How does a small protein grip a surface where oily side chains sit among charged arginines and polar histidines? Covering the oily parts is generally favorable, but any polar group cut off from water needs a new partner. That is the problem posed by this site on a BolA family transcriptional regulator from Pseudomonadota.

Target sequence: MISAEIEARLRAELAPLELSIRDDSAQHAGHAGAREGGHFHVAVVSDRFTGLQRLARHRLVYHCLSDLMQRGIHALAIDARAPGEH

Starting minibinder, 92 residues: NEKETLKQTVEIQKEILKELGMPVELLIKAAKQAKGIKAFLMEFVFEVLEKSPKNRKRLLKLLKEHYQKKVREGNKEVAYDLEVMMNVVENQ

Here is the predicted structure of the unmutated complex.
């Protein structure tokens, strides 16, 4: 399962305090059966994001998942927070 | 074939960089940071946005225009590459 691999990779690389992965692929199934690879929403809280601006946090998450991008991630929406952020 | 698709996608990326007034060297930098085609497409978006955050809306507009053209031409594989990049921009 690609979502389980995403979870394992993010836990290993970011040591998150909180992690939630949602498979949104059904919401992006088009009329006429348009297929997109997996559409995932990742919510992650990690000390690795402290001091990073939003773009840098997203880039870090994409780097952590780069090999998985080749194998079934089409779109990735990211909510990346440092501890104690709202 | 994947090589031919990538060549066409890179030509579009070069056209976009020229329109944005940005150097083609950003493509080389994205390629050095990426392992695989999808990662390269994503790193290209991050390079553009990191170097010129003000170009976010223009980048998205240009990607959409090329996407629509490739869909009309029936070029599903280049359209897919463009959609990958559009999705990255939209989530920033």
């Amino acid at each position: 399962m690609i979502s389980a691999e995403i979870e394992a990779r993010l836990r290993a690389e970011l040591a998150p305090l909180e992690l939630s992965i949602r498979d949104d692929s059904a919401q992006h199934a088009g009329h006429a059966g348009a297929r997109e690879g997996g559409h995932f929403h990742v919510a992650v809280v990690s000390d690795r994001f402290t001091g990073l601006q939003r773009l840098a946090r997203h880039r870090l998450v994409y780097h952590c998942l780069s090999d998985l991008m080749q194998r079934g991630i089409h779109a990735l929406a990211i909510d990346a927070r440092a501890p104690g952020e709202h | 074939n994947e090589k031919e698709t990538l060549k066409q996608t890179v030509e579009i990326q070069k056209e976009i960089l020229k329109e944005l007034g940005m150097p083609v060297e950003l493509l080389i930098k994205a390629a050095k940071q990426a392992k695989g085609i999808k990662a390269f497409l994503m790193e290209f978006v991050f390079e553009v946005l990191e170097k010129s955050p003000k170009n976010r809306k223009r980048l998205l507009k240009l990607l959409k225009e090329h996407y629509q053209k490739k869909v009309r031409e029936g070029n599903k594989e280049v359209a897919y590459d463009l959609e990958v990049m559009m999705n990255v921009v939209e989530n920033q």

All structures here, and all verdicts on whether binding rises, falls or holds, are computed rather than measured. Each trial mutates the parent sequence, meaning the best design so far. Residues belong to the binder unless marked as the target's.

## Trial 1: Position 88

V88, in helix 5, rests against target Y62. Can V88->A be regarded as beneficial for engaging the target?

Prediction: No, it is detrimental. The mutant cannot be placed reliably, but alanine may be too small to cover the tyrosine ring.

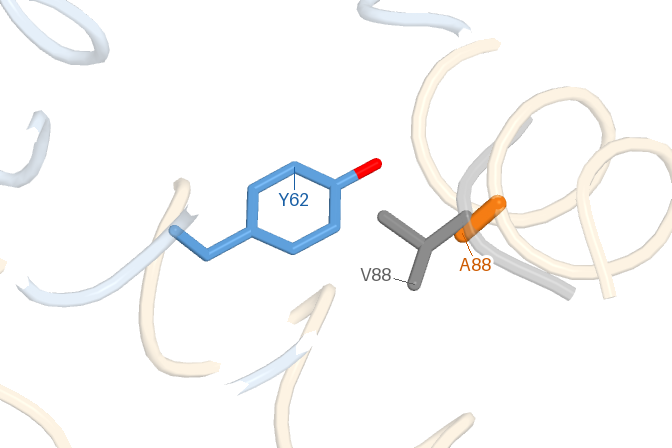
V88->A beside target Y62, with the old side chain gray, the new one orange and target residues blue. Here and below, any dashes link polar atoms that lie close in one sampled model; some don't hold up in repeat predictions, and the text doesn't count them.

## Trial 2: Position 43

E43, in helix 3, forms a salt bridge with target R59 and a hydrogen bond with target H63. Does E43->K make this a better binder?

Prediction: No, a far worse one. No trustworthy bound structure emerges. Lysine's positive charge probably repels the arginine.

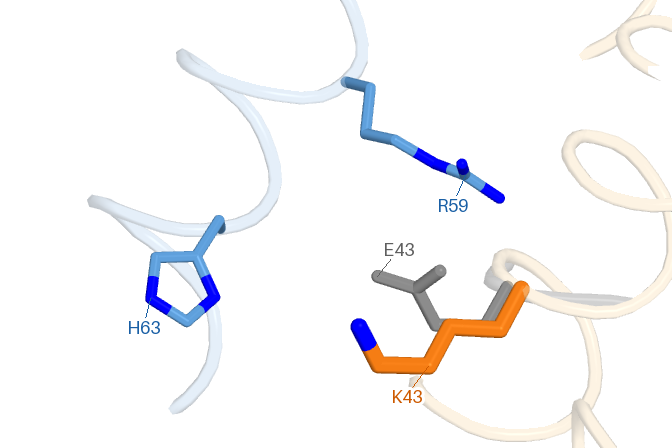
E43->K beside target R59 and H63.

## Trial 3: Positions 38, 80 and 83

K38 touches target M69 and hydrogen-bonds to the target's I73 backbone, while Y80 and E83 meet target H74. Does K38->E/Y80->R/E83->Q strengthen binding?

Prediction: No, binding gets weaker. Q83 stays against target H74, but E38 shifts to target Q70, which R80 only grazes. Lost hydrogen bonds may contribute, though no single mutation can be blamed.

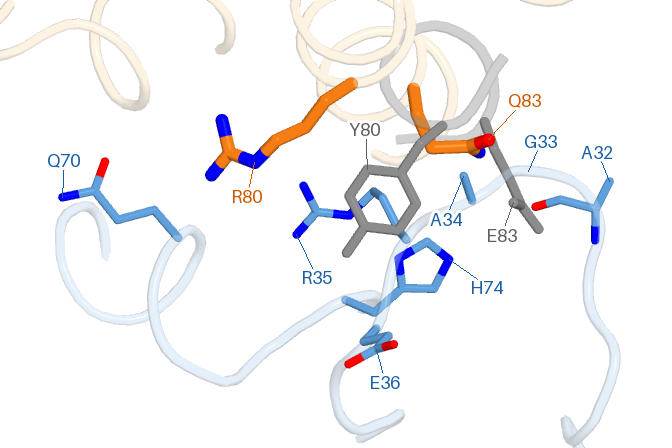
Y80->R/E83->Q near target R35, E36, Q70 and H74.

## Trial 4: Position 49

L49, in helix 3, leans on target L55. If the parent sequence acquires L49->E, which way would binding move?

Prediction: Downward, most likely. The new contacts are uncertain, but a charge plausibly sits poorly beside an oily leucine.

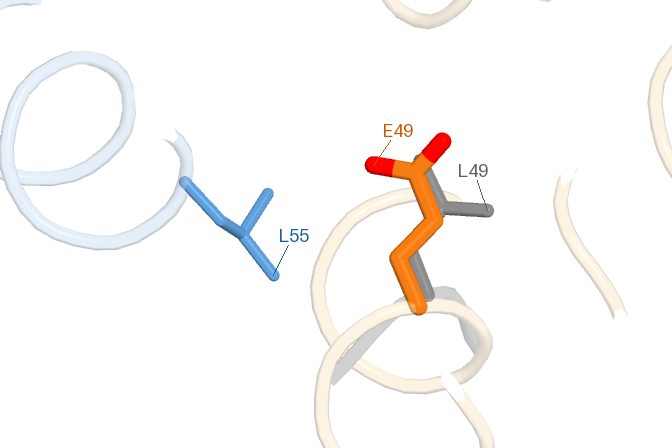
L49->E beside target L55.

## Trial 5: Positions 33, 37 and 46

Q33 hydrogen-bonds to target R59, I37 skims target Q70, and F46, in helix 3, nestles among target L55, H58, R59 and Y62. Is Q33->D/I37->H/F46->E beneficial?

Prediction: No, it is detrimental. E46 hydrogen-bonds to target H58 and Y62, while D33 and H37 make only glancing contact. K38, L49 and V88 lose packing, suggesting that the new polar bonds cannot replace hydrophobic contact.

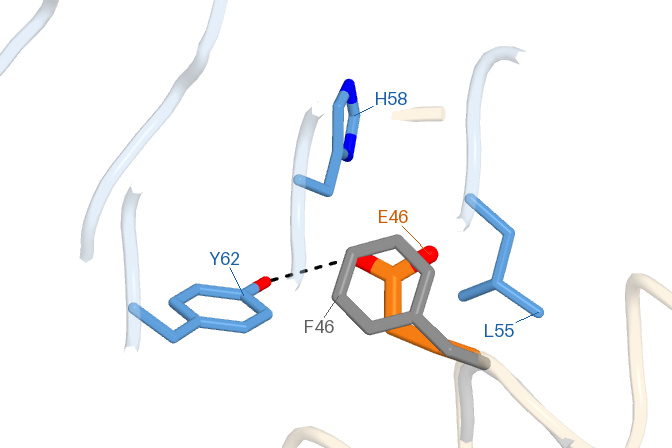
F46->E among target L55, H58 and Y62, with the old binder overlaid on the new pose.

## Trial 6: Position 42

M42, in helix 3, lies against target Y62 and M69. Does M42->P make this a better binder?

Prediction: Yes, it does, and the mutation joins the parent sequence. Proline keeps both contacts and A39 now reaches target S66, although hydrogen bonds from K35, K38 and N87 disappear. Proline often disrupts helices, but here its compact ring may allow a closer fit.

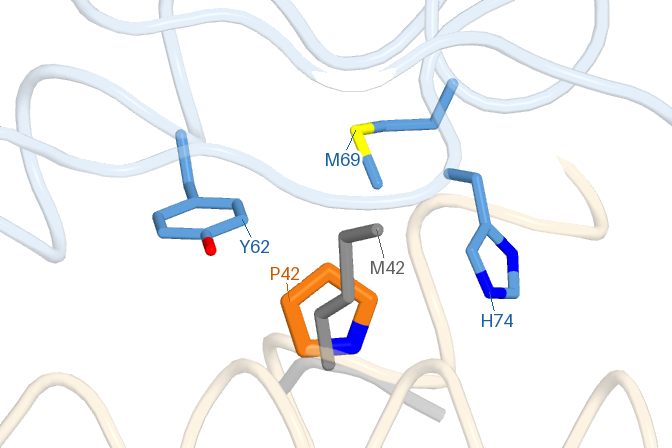
M42->P beside target Y62, M69 and H74.

## Trial 7: Positions 38 and 49

K38 now lies along target M69 and Q70, and L49 touches target L55. Does K38->Y/L49->F strengthen binding?

Prediction: No, binding gets much weaker. Y38 keeps only target Q70, F49 stays on target L55, and E50 loses its packing against target L55 and R59. One or both rings may unseat helix 3.

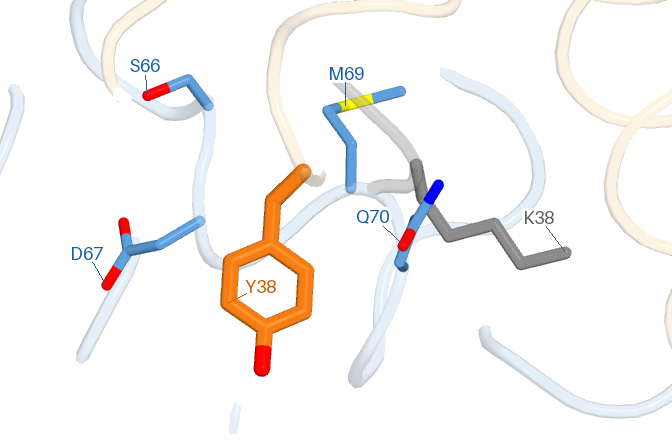
K38->Y near target S66, D67, M69 and Q70.

## Trial 8: Positions 39, 43 and 80

A39 touches target S66, E43 pairs with target R59, and Y80 rests on target H74. Where would A39->R/E43->Q/Y80->H move binding?

Prediction: Sharply downward, most likely. R39 finds no lasting partner, Q43 merely brushes target R59 and H63, and H80 grazes target E36. Loosening several attachment points together probably explains the drop.

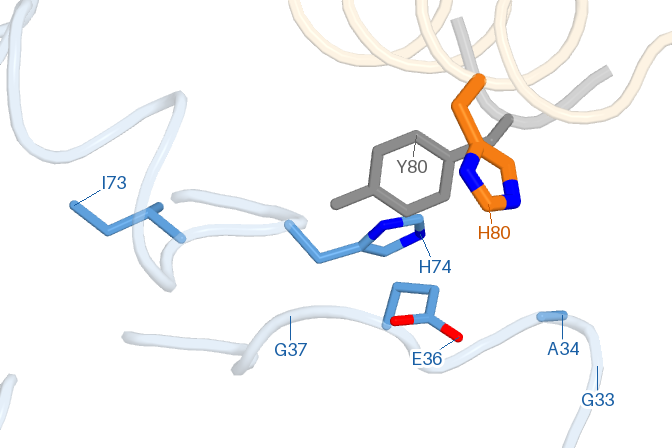
Y80->H near target A34, E36 and H74.

## Trial 9: Positions 83 and 91

In helix 5, E83 hydrogen-bonds to target H74, and N91 makes backbone-mediated bonds with target R54, H58 and L76. Can E83->D/N91->D be regarded as beneficial?

Prediction: Yes, it is beneficial, and both mutations carry forward. D83 still holds target H74. D91 keeps target R54, meets target A77 and bonds to the target's I78 backbone. A better fit along that strand may help, though the two effects cannot be separated.

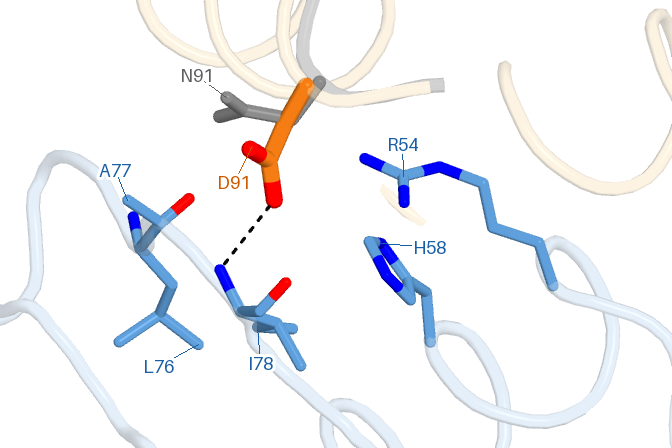
N91->D among target R54, H58, L76, A77 and I78.

## Trial 10: Position 43

E43 engages target R59 and H63. Does E43->L make this a better binder?

Prediction: No, it's about the same, so E43 stays. Leucine scarcely reaches target R59, while E50 gains contact with target L55. The salt bridge seems dispensable, perhaps because E47 and E50 can also pair with that arginine. This points to repulsion as lysine's problem in trial 2.

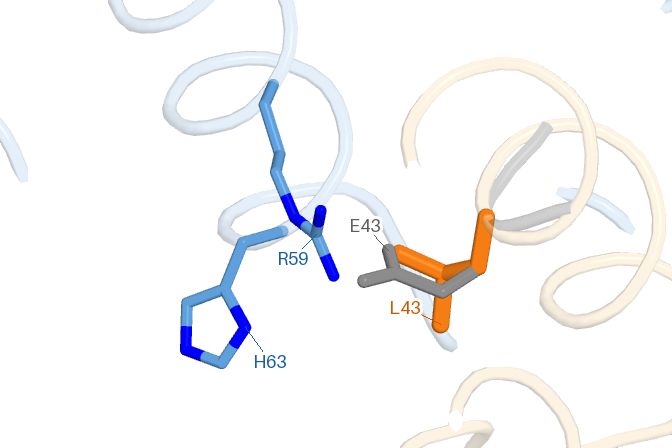
E43->L beside target R59 and H63.

## Trial 11: Positions 9, 70 and 92

T9 (helix 1) and K70 (helix 4) make no consistent target contact. The terminal Q92 touches target L55 and hydrogen-bonds to target H58 and R54. Does T9->I/K70->A/Q92->L strengthen binding?

Prediction: Yes, it strengthens binding, and all three enter the parent sequence. L92 keeps its backbone bond to target R54 and packs against target L55 and H58, without the histidine hydrogen bond. Leucine may suit this partly oily patch, though the other mutations could act through the fold.

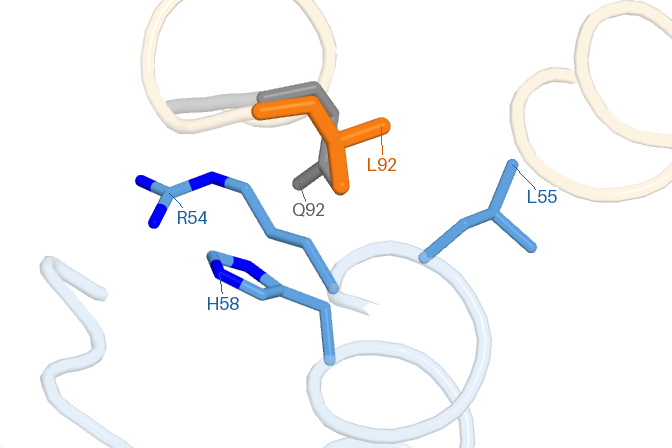
Q92->L beside target R54, L55 and H58.

## Trial 12: Positions 46, 83 and 84

F46 sits among target L55, H58, R59 and Y62. D83 and V84 touch target H74, and D83 now also pairs with target R35. Which way would F46->Y/D83->S/V84->F move binding?

Prediction: Far downward, most likely. Y46 keeps the same neighbors, F84 additionally reaches target Y62 and M69, and S83 retains only a hydrogen bond to target H74. The lost salt bridge, a buried hydroxyl or crowding could be responsible.

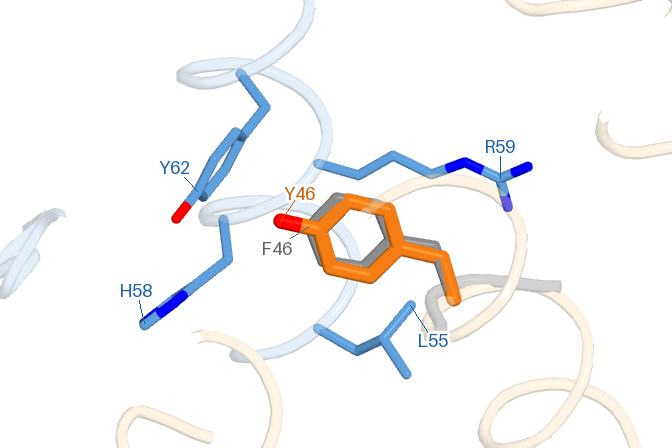
F46->Y among target L55, H58, R59 and Y62.

## Trial 13: Positions 55, 83 and 91

N55, in a loop, has no regular target partner. D83 holds target R35 and H74, and D91 meets target R54, H58, A77 and I78. Is N55->D/D83->K/D91->A beneficial?

Prediction: No, it is detrimental. D55 remains unengaged, K83 just leans on target H74, and A91 keeps only its backbone bond to target R54. Losing the polar contacts at 83 and 91 is the likely cost.

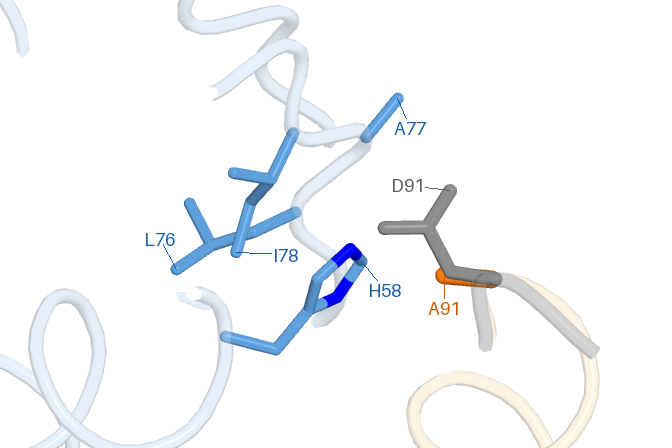
D91->A beside target H58, L76, A77 and I78.

## Trial 14: Position 90

E90, in helix 5, has no persistent contact with the target. Does E90->D make this a better binder?

Prediction: No, it's essentially no different, and E90 stays. Aspartate also finds no partner, so shortening the acid probably matters little.

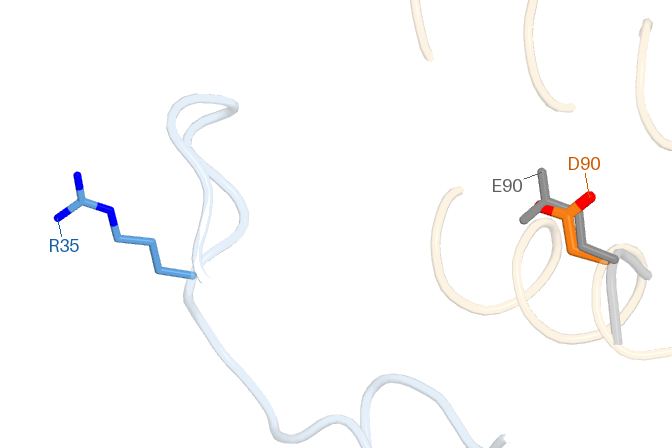
E90->D near target R35.

## Trial 15: Positions 33 and 91

Q33, in helix 2, hydrogen-bonds to target R59, while D91 engages target R54, H58, A77 and I78. Does Q33->Y/D91->S strengthen binding?

Prediction: No, binding gets weaker. Y33 hardly meets target R59, and S91 retains just the backbone bond to target R54. Missing hydrogen bonds at either position could account for this.

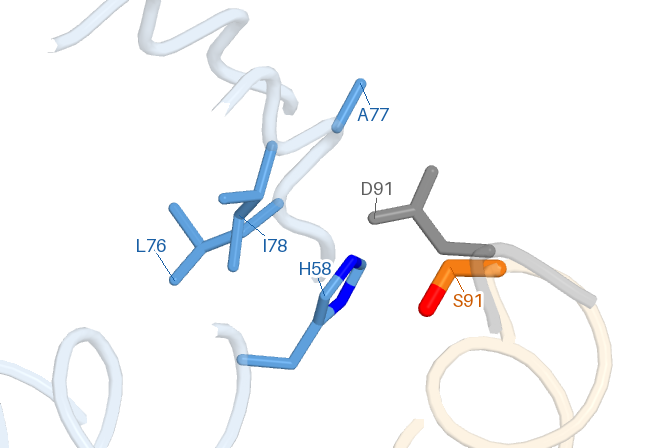
D91->S beside target H58, L76, A77 and I78.

## Trial 16: Positions 42, 83 and 91

P42 rests on target Y62, D83 holds target R35 and H74, and D91 spans target R54, H58, A77 and I78. Where would the reversion P42->M/D83->E/D91->N move binding?

Prediction: Steeply downward, most likely. M42 regains target M69, but E83 lacks the salt bridge, and N91 bonds to target L76 instead of H58 and I78. A39 and V84 also lose contact, suggesting that the parent sequence fits more snugly.

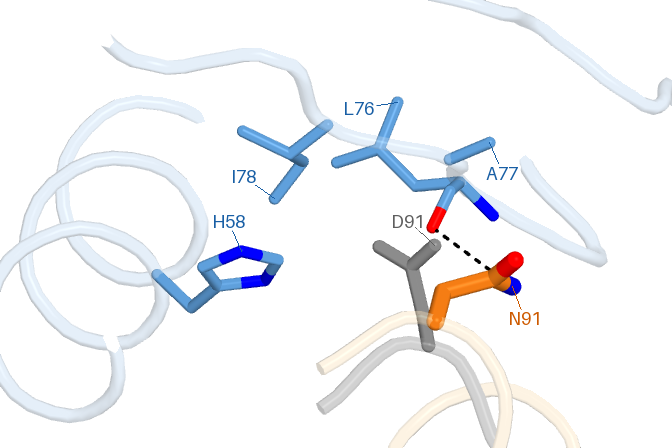
D91->N beside target H58, L76, A77 and I78.

## What this target wants

The best design comes from trial 11 and carries T9->I/M42->P/K70->A/E83->D/N91->D/Q92->L. It is predicted to bind far better than the start, with a confidently modelled interface.

Final sequence: NEKETLKQIVEIQKEILKELGMPVELLIKAAKQAKGIKAFLPEFVFEVLEKSPKNRKRLLKLLKEHYQKAVREGNKEVAYDLDVMMNVVEDL

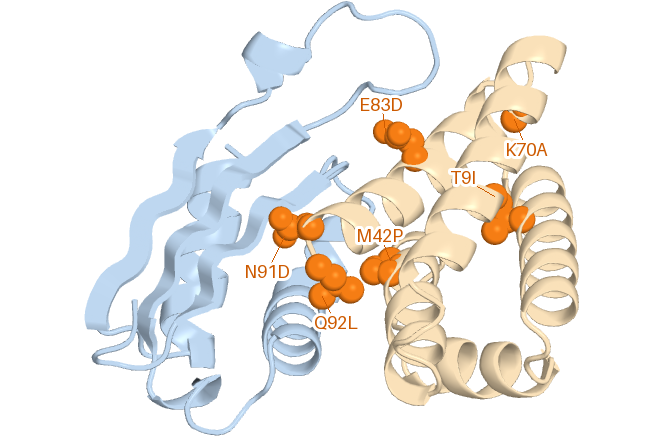
The final complex, with the target pale blue, the binder pale orange and side chains that differ from the start as orange spheres.

Helices 3 and 5 carry the interface. The predictions favor a hydrophobic center, with F46, P42 and V88 around target Y62, and L92 against target L55 and H58. Around it, they favor short acids: D83 for target R35 and H74, and D91 for target H58 and the I78 backbone. Q33, E43, E47 and E50 surround target R59, although E43 can give way to leucine, and Y80 covers target H74. Of the retained mutations, only M42->P is tested alone.

The predictions disfavor a positive charge at 43, an acid at 49 and trimming 88 to alanine. More tentatively, since these mutations come in groups, they favor keeping F46, Y80 and both aspartates, and avoiding extra bulk at 33, 38, 39, 49 and 84.